The starting design is an 89-residue minibinder that rests its third and fourth helices against YsnE, a putative N-acetyltransferase from Pseudoalteromonas.

Target: MQLVSLDANDQHVISLFAEIDRLMNSLYPIASDQSLDLSELNQPNVHAIGLLTDEGIIACGAIVKKFESSLYGEIKRVYVKPTHRGKGLSRRIMQNLMYWAGQAQIPLLRLETGSKQTESINLYESLGFERCECFGRYRDNPLSVFMELPLSTAS

Starting binder: SELQKKLIEEMREEVEKQSPYLTKKQKEKLLEILKNYEKLTGLEFFLEYSDVIEEVFKTLRKKYGKENPIAKNVKRALRTALFKYVMNN

Computed backbone of the complex, before any changes:
């Protein structure tokens, strides 16, 4: 199992993002246009990683650097294939993104997740994330939970 | 580096400050990681230290309950020192 950067031209990455898109569309038919597109993976403000096996990429996650009112990193596309869940892979992905965020001098991490994604919410809380108000272009709605984690309390 | 050594010592000081809330084993784990920081990559150091912080959080939440802020406060203190190191190394 090897941690790799995600390449938008990699067929394993293309297939994985299509799988995630199908799931999100089935769960949220009236979807927010806040998802990370495959075409955005190679942009300099995007850091995306996955876990590569002989079965392909079985888990992934990304940070998008944003400079709206202040600098923060938005965590997006955190996913583990169903056949590989229950093995702490989402935690491993999150910890790697958090380390990279520290190296990149990102003082604050934020994310949006579905309000019924109880396991994900518990994971993020265990990592130190706390609930917050919607941010950026997100609007408040009952199907979304917004969370944040300060990495630096003094600049 | 001298900055690296300074930040490791600040992390050690934070561990000692939080000592009343750590089990003997948890304190020993944190101090051992800090003692051996040069033998680890930055990522390995971060992951090992973070794993112990999570263990501390879970132990304190079980001991004091979800409503008591002690587990979150201790975790925040240890994590703040860790990220100061990560952001400067």
């Amino acid at each position: 199992m090897q941690l790799v950067s995600l390449d938008a031209n990699d067929q394993h990455v293309i297939s994985l993002f299509a799988e995630i898109d199908r799931l999100m569309n089935s769960l949220y038919p009236i979807a927010s246009d806040q998802s990370l597109d495959l075409s955005e993976l190679n942009q300099p403000n995007v850091h995306a990683i996955g876990l590569l096996t002989d079965e392909g990429i079985i888990a992934c996650g990304a940070i998008v650097k944003k400079f709206e009112s202040s600098l923060y990193g938005e965590i997006k596309r955190v996913y583990v294939k169903p056949t590989h869940r229950g093995k702490g892979l989402s935690r491993r992905i999150m910890q790697n993104l958090m380390y990279w965020a520290g190296q990149a001098q990102i003082p604050l991490l934020r994310l949006e997740t579905g309000s019924k994604q109880t396991e994900s919410i518990n994971l993020y809380e265990s990592l130190g994330f706390e609930r917050c108000e919607c941010f950026g272009r997100y609007r408040d709605n009952p199907l979304s939970v917004f969370m944040e984690l300060p990495l630096s309390t003094a600049s | 580096s001298e900055l690296q050594k300074k930040l490791i010592e600040e992390m050690r000081e934070e561990v000692e400050k939080q000592s009343p809330y750590l089990t003997k084993k948890q304190k020993e784990k944190l101090l051992e990681i800090l003692k051996n920081y040069e033998k680890l990559t930055g990522l390995e150091f971060f992951l090992e230290y973070s794993d112990v912080i999570e263990e501390v959080f879970k132990t304190l939440r079980k001991k004091y309950g979800k409503e008591n802020p002690i587990a979150k406060n201790v975790k925040r203190a240890l994590r703040t020192a860790l990220f100061k190191y990560v952001m400067n190394n």

Every structure here, and every gain, loss or tie in binding, comes from computation rather than measurement.

From the binder's helix 3, Leu43, Phe46 and Leu47 cover a target helix bearing Gln95, Met98 and Tyr99. Binder Asp51 hydrogen-bonds to Gln95, while binder Lys58 sits near the like-charged target Arg91. From helix 4, Phe83, Val86 and Met87 gather around target Gly102. Binder Lys75 hydrogen-bonds to the backbone of target Ser126, and binder Arg76 forms a salt bridge with target Glu130. Each variant makes one edit to the current lead, which at first is this design.

Would you keep the F83L variant or drop it? Drop it; predicted binding suffers. On binder helix 4, Phe83 lies against the target's Met98, Gly102 and Leu151, whereas leucine reaches only Leu151. Both side chains are hydrophobic, but the smaller one probably cannot span this patch.

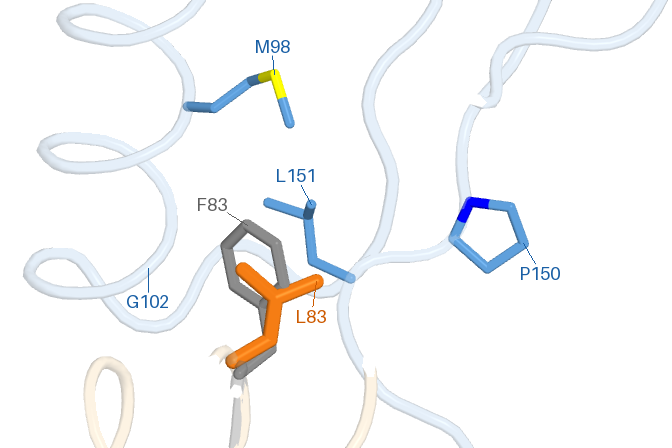
F83L near target Met98, Gly102 and Leu151, with the old side chain gray, the new one orange and target residues blue. In every panel, a dashed line is a polar contact in that particular model; the description keeps to bonds found in a majority of the models.

Briefly: R79K and binding? It impairs predicted binding severely, so Arg79 stays. This helix 4 arginine only grazes the target's Leu127, Gly128 and Leu149, yet with lysine the complex cannot be placed reliably. Lysine's more concentrated charge may be harder to accommodate near leucines, though there are no dependable contacts to confirm that.

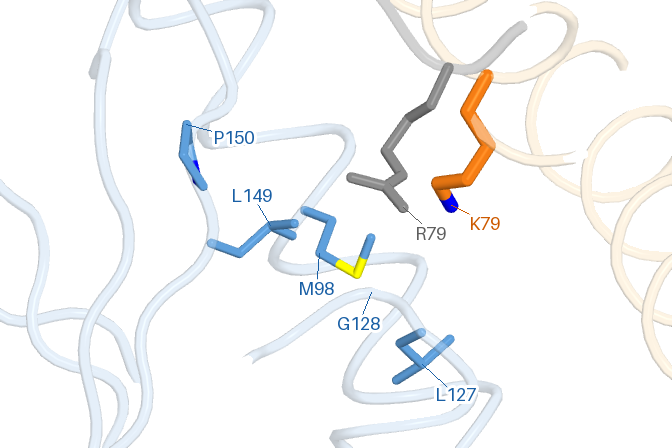
R79K near target Met98, Leu127, Gly128 and Leu149.

If E54L went into the binder, would the complex be more or less stable? More stable, by prediction, and this variant becomes the current lead. Glu54 on helix 3 hardly meets the target's Arg91 and Ser126, while leucine settles against both. Binder Phe57 also gains contact with Ser126, and binder Met87 with target Leu151. Arginine has a hydrocarbon stem as well as a charged tip, which may be why a nonpolar neighbor serves better here than a loosely engaged acid.

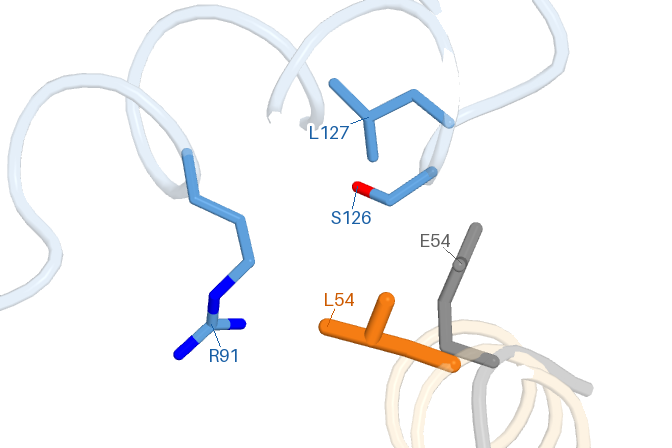
E54L beside target Arg91, Ser126 and Leu127.

Does V86Y make the binder stick better to the target? No, predicted binding is far worse, and the edit is dropped. Val86, late in helix 4, nestles against the target's Tyr99 and Gly102, with a backbone hydrogen bond to Gln103. The tyrosine variant yields no trustworthy arrangement of the complex. Glycine lets another helix come very close, so there may be too little room for a ring.

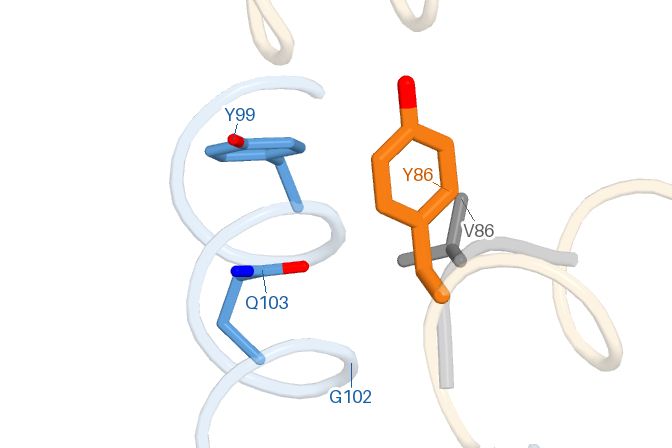
V86Y beside target Tyr99, Gly102 and Gln103.

Would you keep the V86W variant or drop it? Drop it; predicted binding suffers badly. Tryptophan is bulkier still, and valine's close fit against target Tyr99 and Gly102 again gives way to an uncertain placement. Crowding is the likely explanation for both aromatic edits.

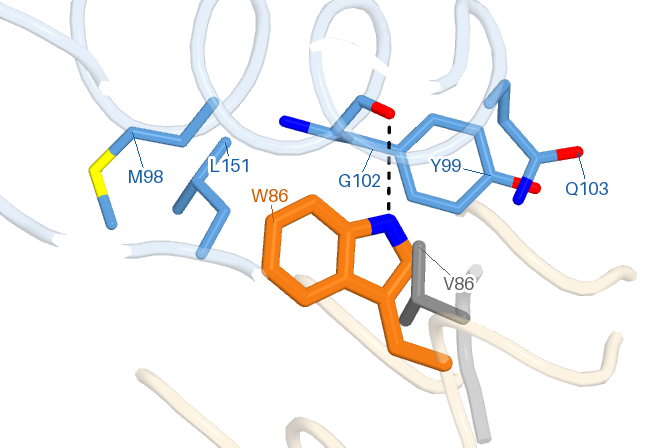
V86W among target Met98, Tyr99, Gly102, Gln103 and Leu151.

In short, what does F57Y do to binding? It improves predicted binding, and Tyr57 joins the current lead. At this helix 3 position, both the old ring and the new one rest on target Ser126. The added hydroxyl makes no evident hydrogen bond to the target, so the contacts leave the gain unexplained.

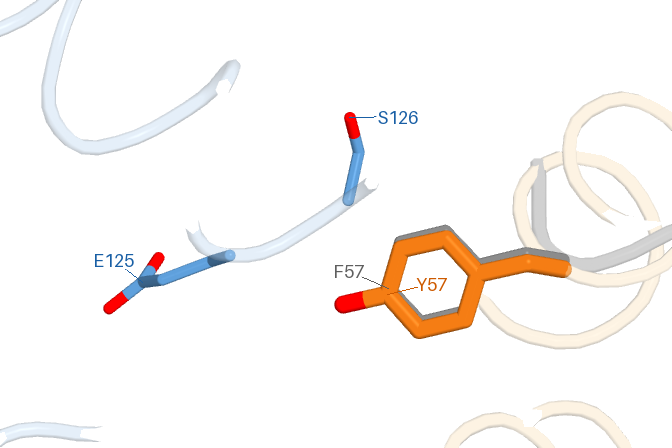
F57Y beside target Glu125 and Ser126.

With R79M in the binder, would the complex be more or less stable? More stable, as modelled, and the edit is carried forward. In the current lead, Arg79 leans on target Leu149. Methionine instead brushes the target's Met98 and Leu127, and binder Ser50 gains a hydrogen bond to target Gln95. With so little direct contact, the benefit may come from taking a charge out of hydrophobic surroundings, which would also fit the result with lysine.

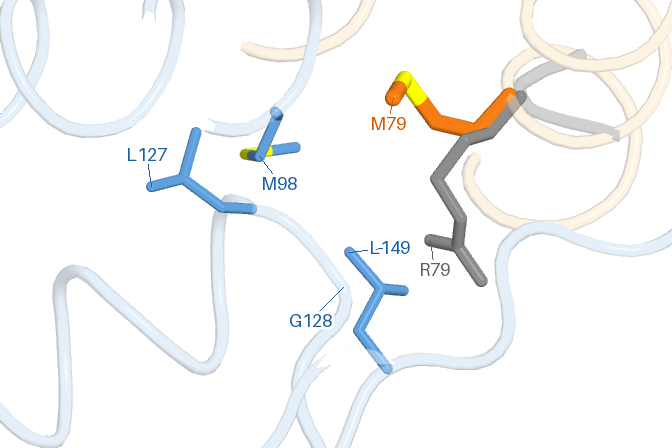
R79M near target Met98, Leu127, Gly128 and Leu149.

Does K58F help the binder hold on to the target? No, it makes predicted binding worse, so Lys58 stays. The edit removes a positive charge on helix 3 from the vicinity of target Arg91 and lays a ring against target Ser126. Both changes look helpful, and the contacts do not account for the loss. Relieving an apparent repulsion is no guarantee of a better design.

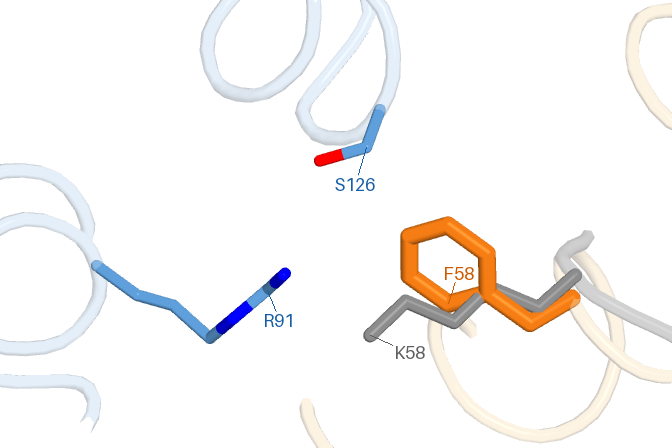
K58F near target Arg91 and Ser126.

Would you keep the G42Y variant or drop it? Drop it; predicted binding falls sharply. Gly42 on helix 3 makes only glancing contact with target Tyr99, and the new tyrosine presses against it. Binder Leu43, Phe46 and Val86 already surround Tyr99, so another ring may crowd them. Glycine might also permit a backbone shape that tyrosine resists.

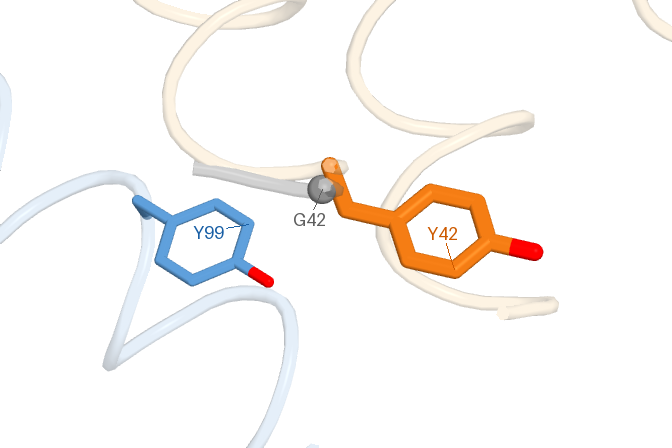
G42Y beside target Tyr99.

Briefly: T80K and binding? No real effect is predicted, and the current lead stands. Thr80 on helix 4 has no lasting contact with the target, while the longer lysine reaches target Thr153. Binder Lys58 also ceases to sit close to target Arg91. Thr153 is near the end of the target chain, where a contact may be too peripheral to count for much.

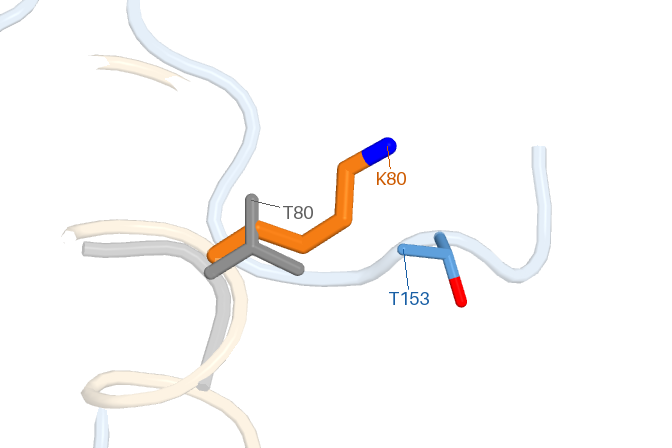
T80K beside target Thr153.

If F83T went into the binder, would the complex be more or less stable? Much less stable, by prediction, so Phe83 is retained. Its ring now bridges the target's Met98, Leu149 and Leu151. Threonine touches only Leu151, though it adds a hydrogen bond to that residue's backbone. The bond apparently cannot repay the loss of hydrophobic coverage.

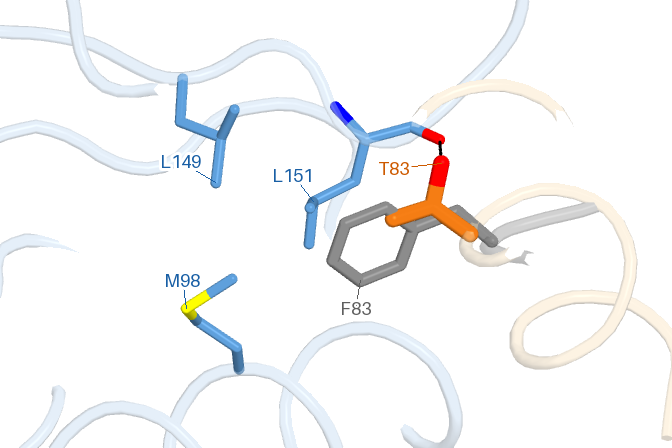
F83T near target Met98, Leu149 and Leu151.

Does V86I make the binder stick better? No, predicted binding stays roughly where it was, and the current lead keeps valine. Isoleucine preserves the contacts with target Tyr99 and Gly102 and the backbone hydrogen bond to Gln103. The site seems to accept one extra carbon on a similarly branched side chain without rewarding it.

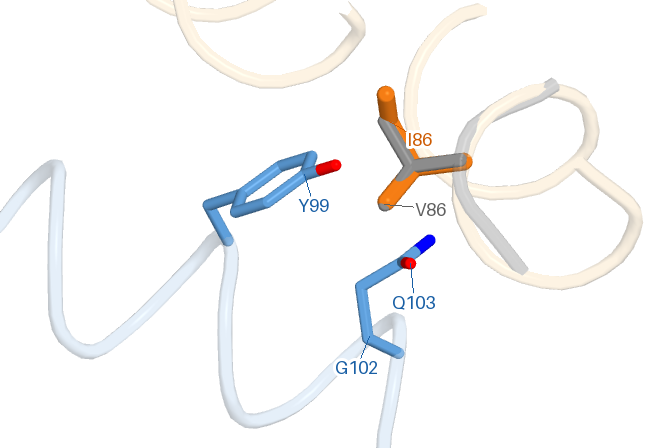
V86I beside target Tyr99, Gly102 and Gln103.

Now that the current lead carries Tyr57 and Met79, would you keep V86Y or drop it? Drop it; predicted binding suffers heavily. This time the tyrosine can be placed against target Tyr99 and Gly102, but the backbone hydrogen bond to Gln103 disappears. That fits the idea that a bulky ring holds the end of helix 4 away from the target.

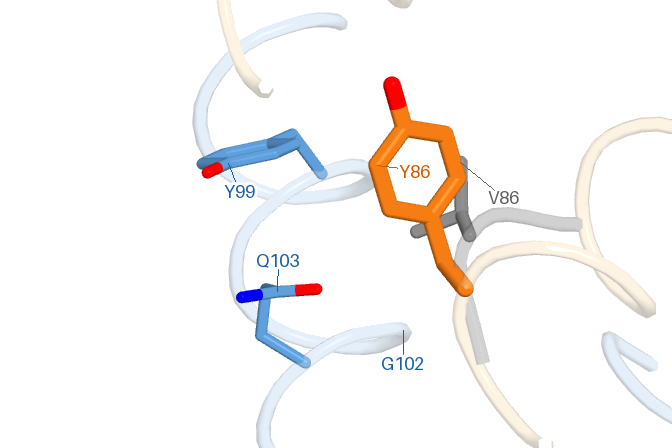
V86Y in the updated binder, beside target Tyr99, Gly102 and Gln103.

What does Y57S do to binding? Essentially nothing, as computed, so Tyr57 remains. Serine gives up the ring's contact with target Ser126, and binder Leu54 loses its hold there too. Meanwhile, binder Lys72 gains a salt bridge with target Glu130, binder Lys75 hydrogen-bonds to the Ser126 backbone, and binder Lys58 is no longer near target Arg91. These shifts may offset one another, suggesting that a ring at position 57 is dispensable.

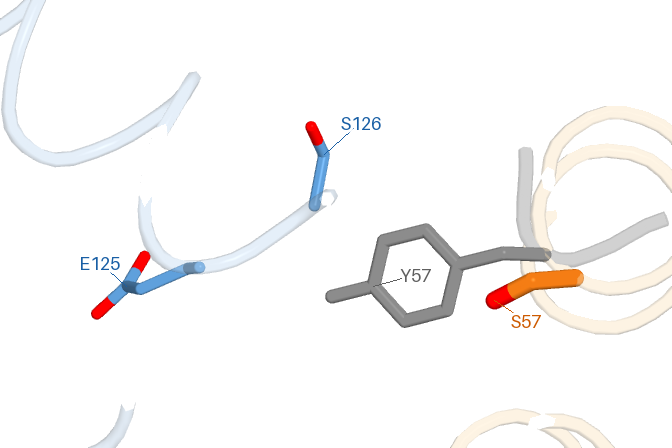
Y57S near target Glu125 and Ser126.

Would M79F leave the complex more or less stable? About equally stable, by prediction, and Met79 is kept. Phenylalanine sits firmly against target Leu127, where methionine only skims Leu127 and Met98. Since closer contact brings no gain, being uncharged and hydrophobic probably matters more here than exact shape.

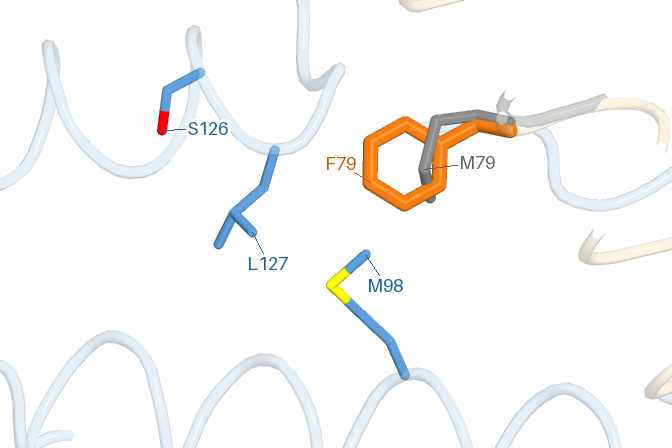
M79F near target Met98, Ser126 and Leu127.

Does M87P give the binder a better grip on the target? No, predicted binding is much worse, and the edit is discarded. Near the tip of helix 4, Met87 touches the target's Gly102, Gln105, Leu151 and Ser152, with a backbone hydrogen bond to Gln105. Proline exchanges all of this for contact with Gln103. Binder Leu54 also leaves target Ser126, Val86 leaves Tyr99, and Lys58 moves away from Arg91. Proline is short and tends to disrupt helices, so it probably shifts how the whole binder sits.

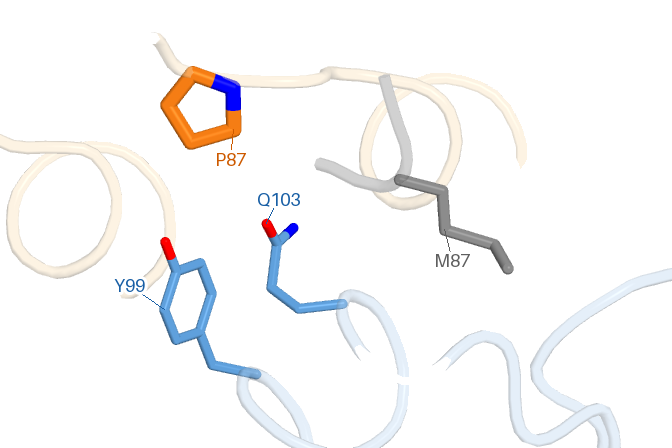
M87P near target Tyr99 and Gln103, with the old binder superimposed on the new pose.

Would you keep the F83V variant or drop it? Drop it; predicted binding suffers greatly. Valine retains contact with target Leu151 but loses Met98 and Leu149. It is about the size of threonine and fares similarly despite being nonpolar, which points to insufficient reach as the shared problem. Leucine, somewhat longer, costs less in its earlier comparison.

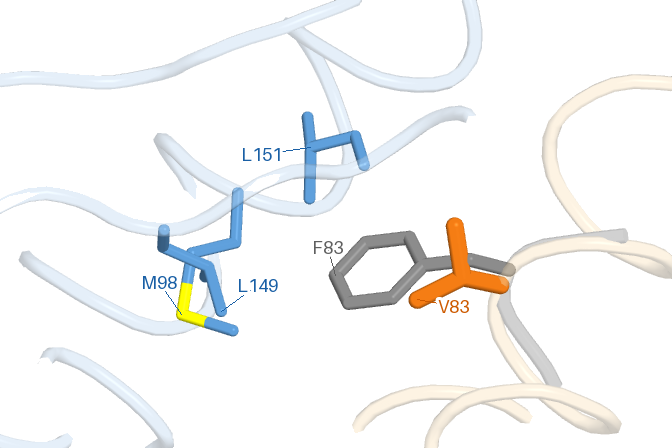
F83V near target Met98, Leu149 and Leu151.

The best design overall carries E54L, F57Y and R79M. It is predicted to bind far better than the starting design, and its interface is modelled with confidence.

Final binder: SELQKKLIEEMREEVEKQSPYLTKKQKEKLLEILKNYEKLTGLEFFLEYSDVILEVYKTLRKKYGKENPIAKNVKRALMTALFKYVMNN

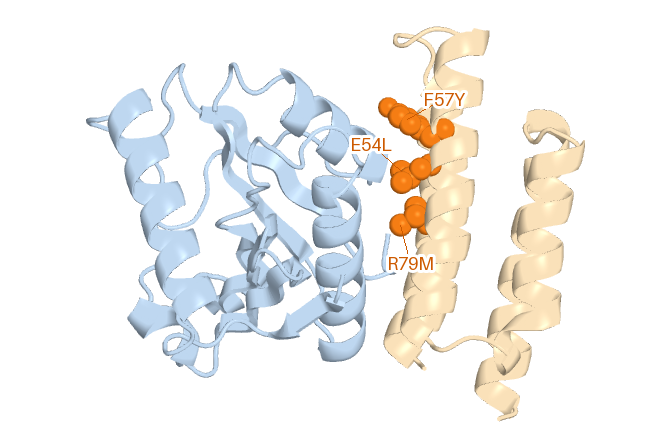
The final complex, with the target pale blue, the binder pale orange and side chains that differ from the start shown as orange spheres.

The predictions favor a binder that covers the target's hydrophobic surface with carefully sized side chains. Binder position 83 calls for a large one, with phenylalanine best among those tried at spanning target Met98, Leu149 and Leu151. Position 86 needs a compact, branched residue, valine or isoleucine, against target Tyr99 and Gly102. Methionine at 87 extends the contact into the target's loops. Binder Leu43, Phe46 and Leu47 line the target helix, with polar support from Ser50 and Asp51 to target Gln95, Asp51 to Arg92, and Arg76 to Glu130, although none of these binder positions is tested by an edit.

Around that core, the predictions prefer leucine to glutamate at binder position 54, and an uncharged, hydrophobic methionine or phenylalanine at 79. Position 57 does better with tyrosine than phenylalanine but also tolerates serine, and 80 accepts threonine or lysine. They argue against smaller side chains at 83, aromatic rings at 86, tyrosine in place of Gly42, lysine at 79, phenylalanine at 58 and proline at 87.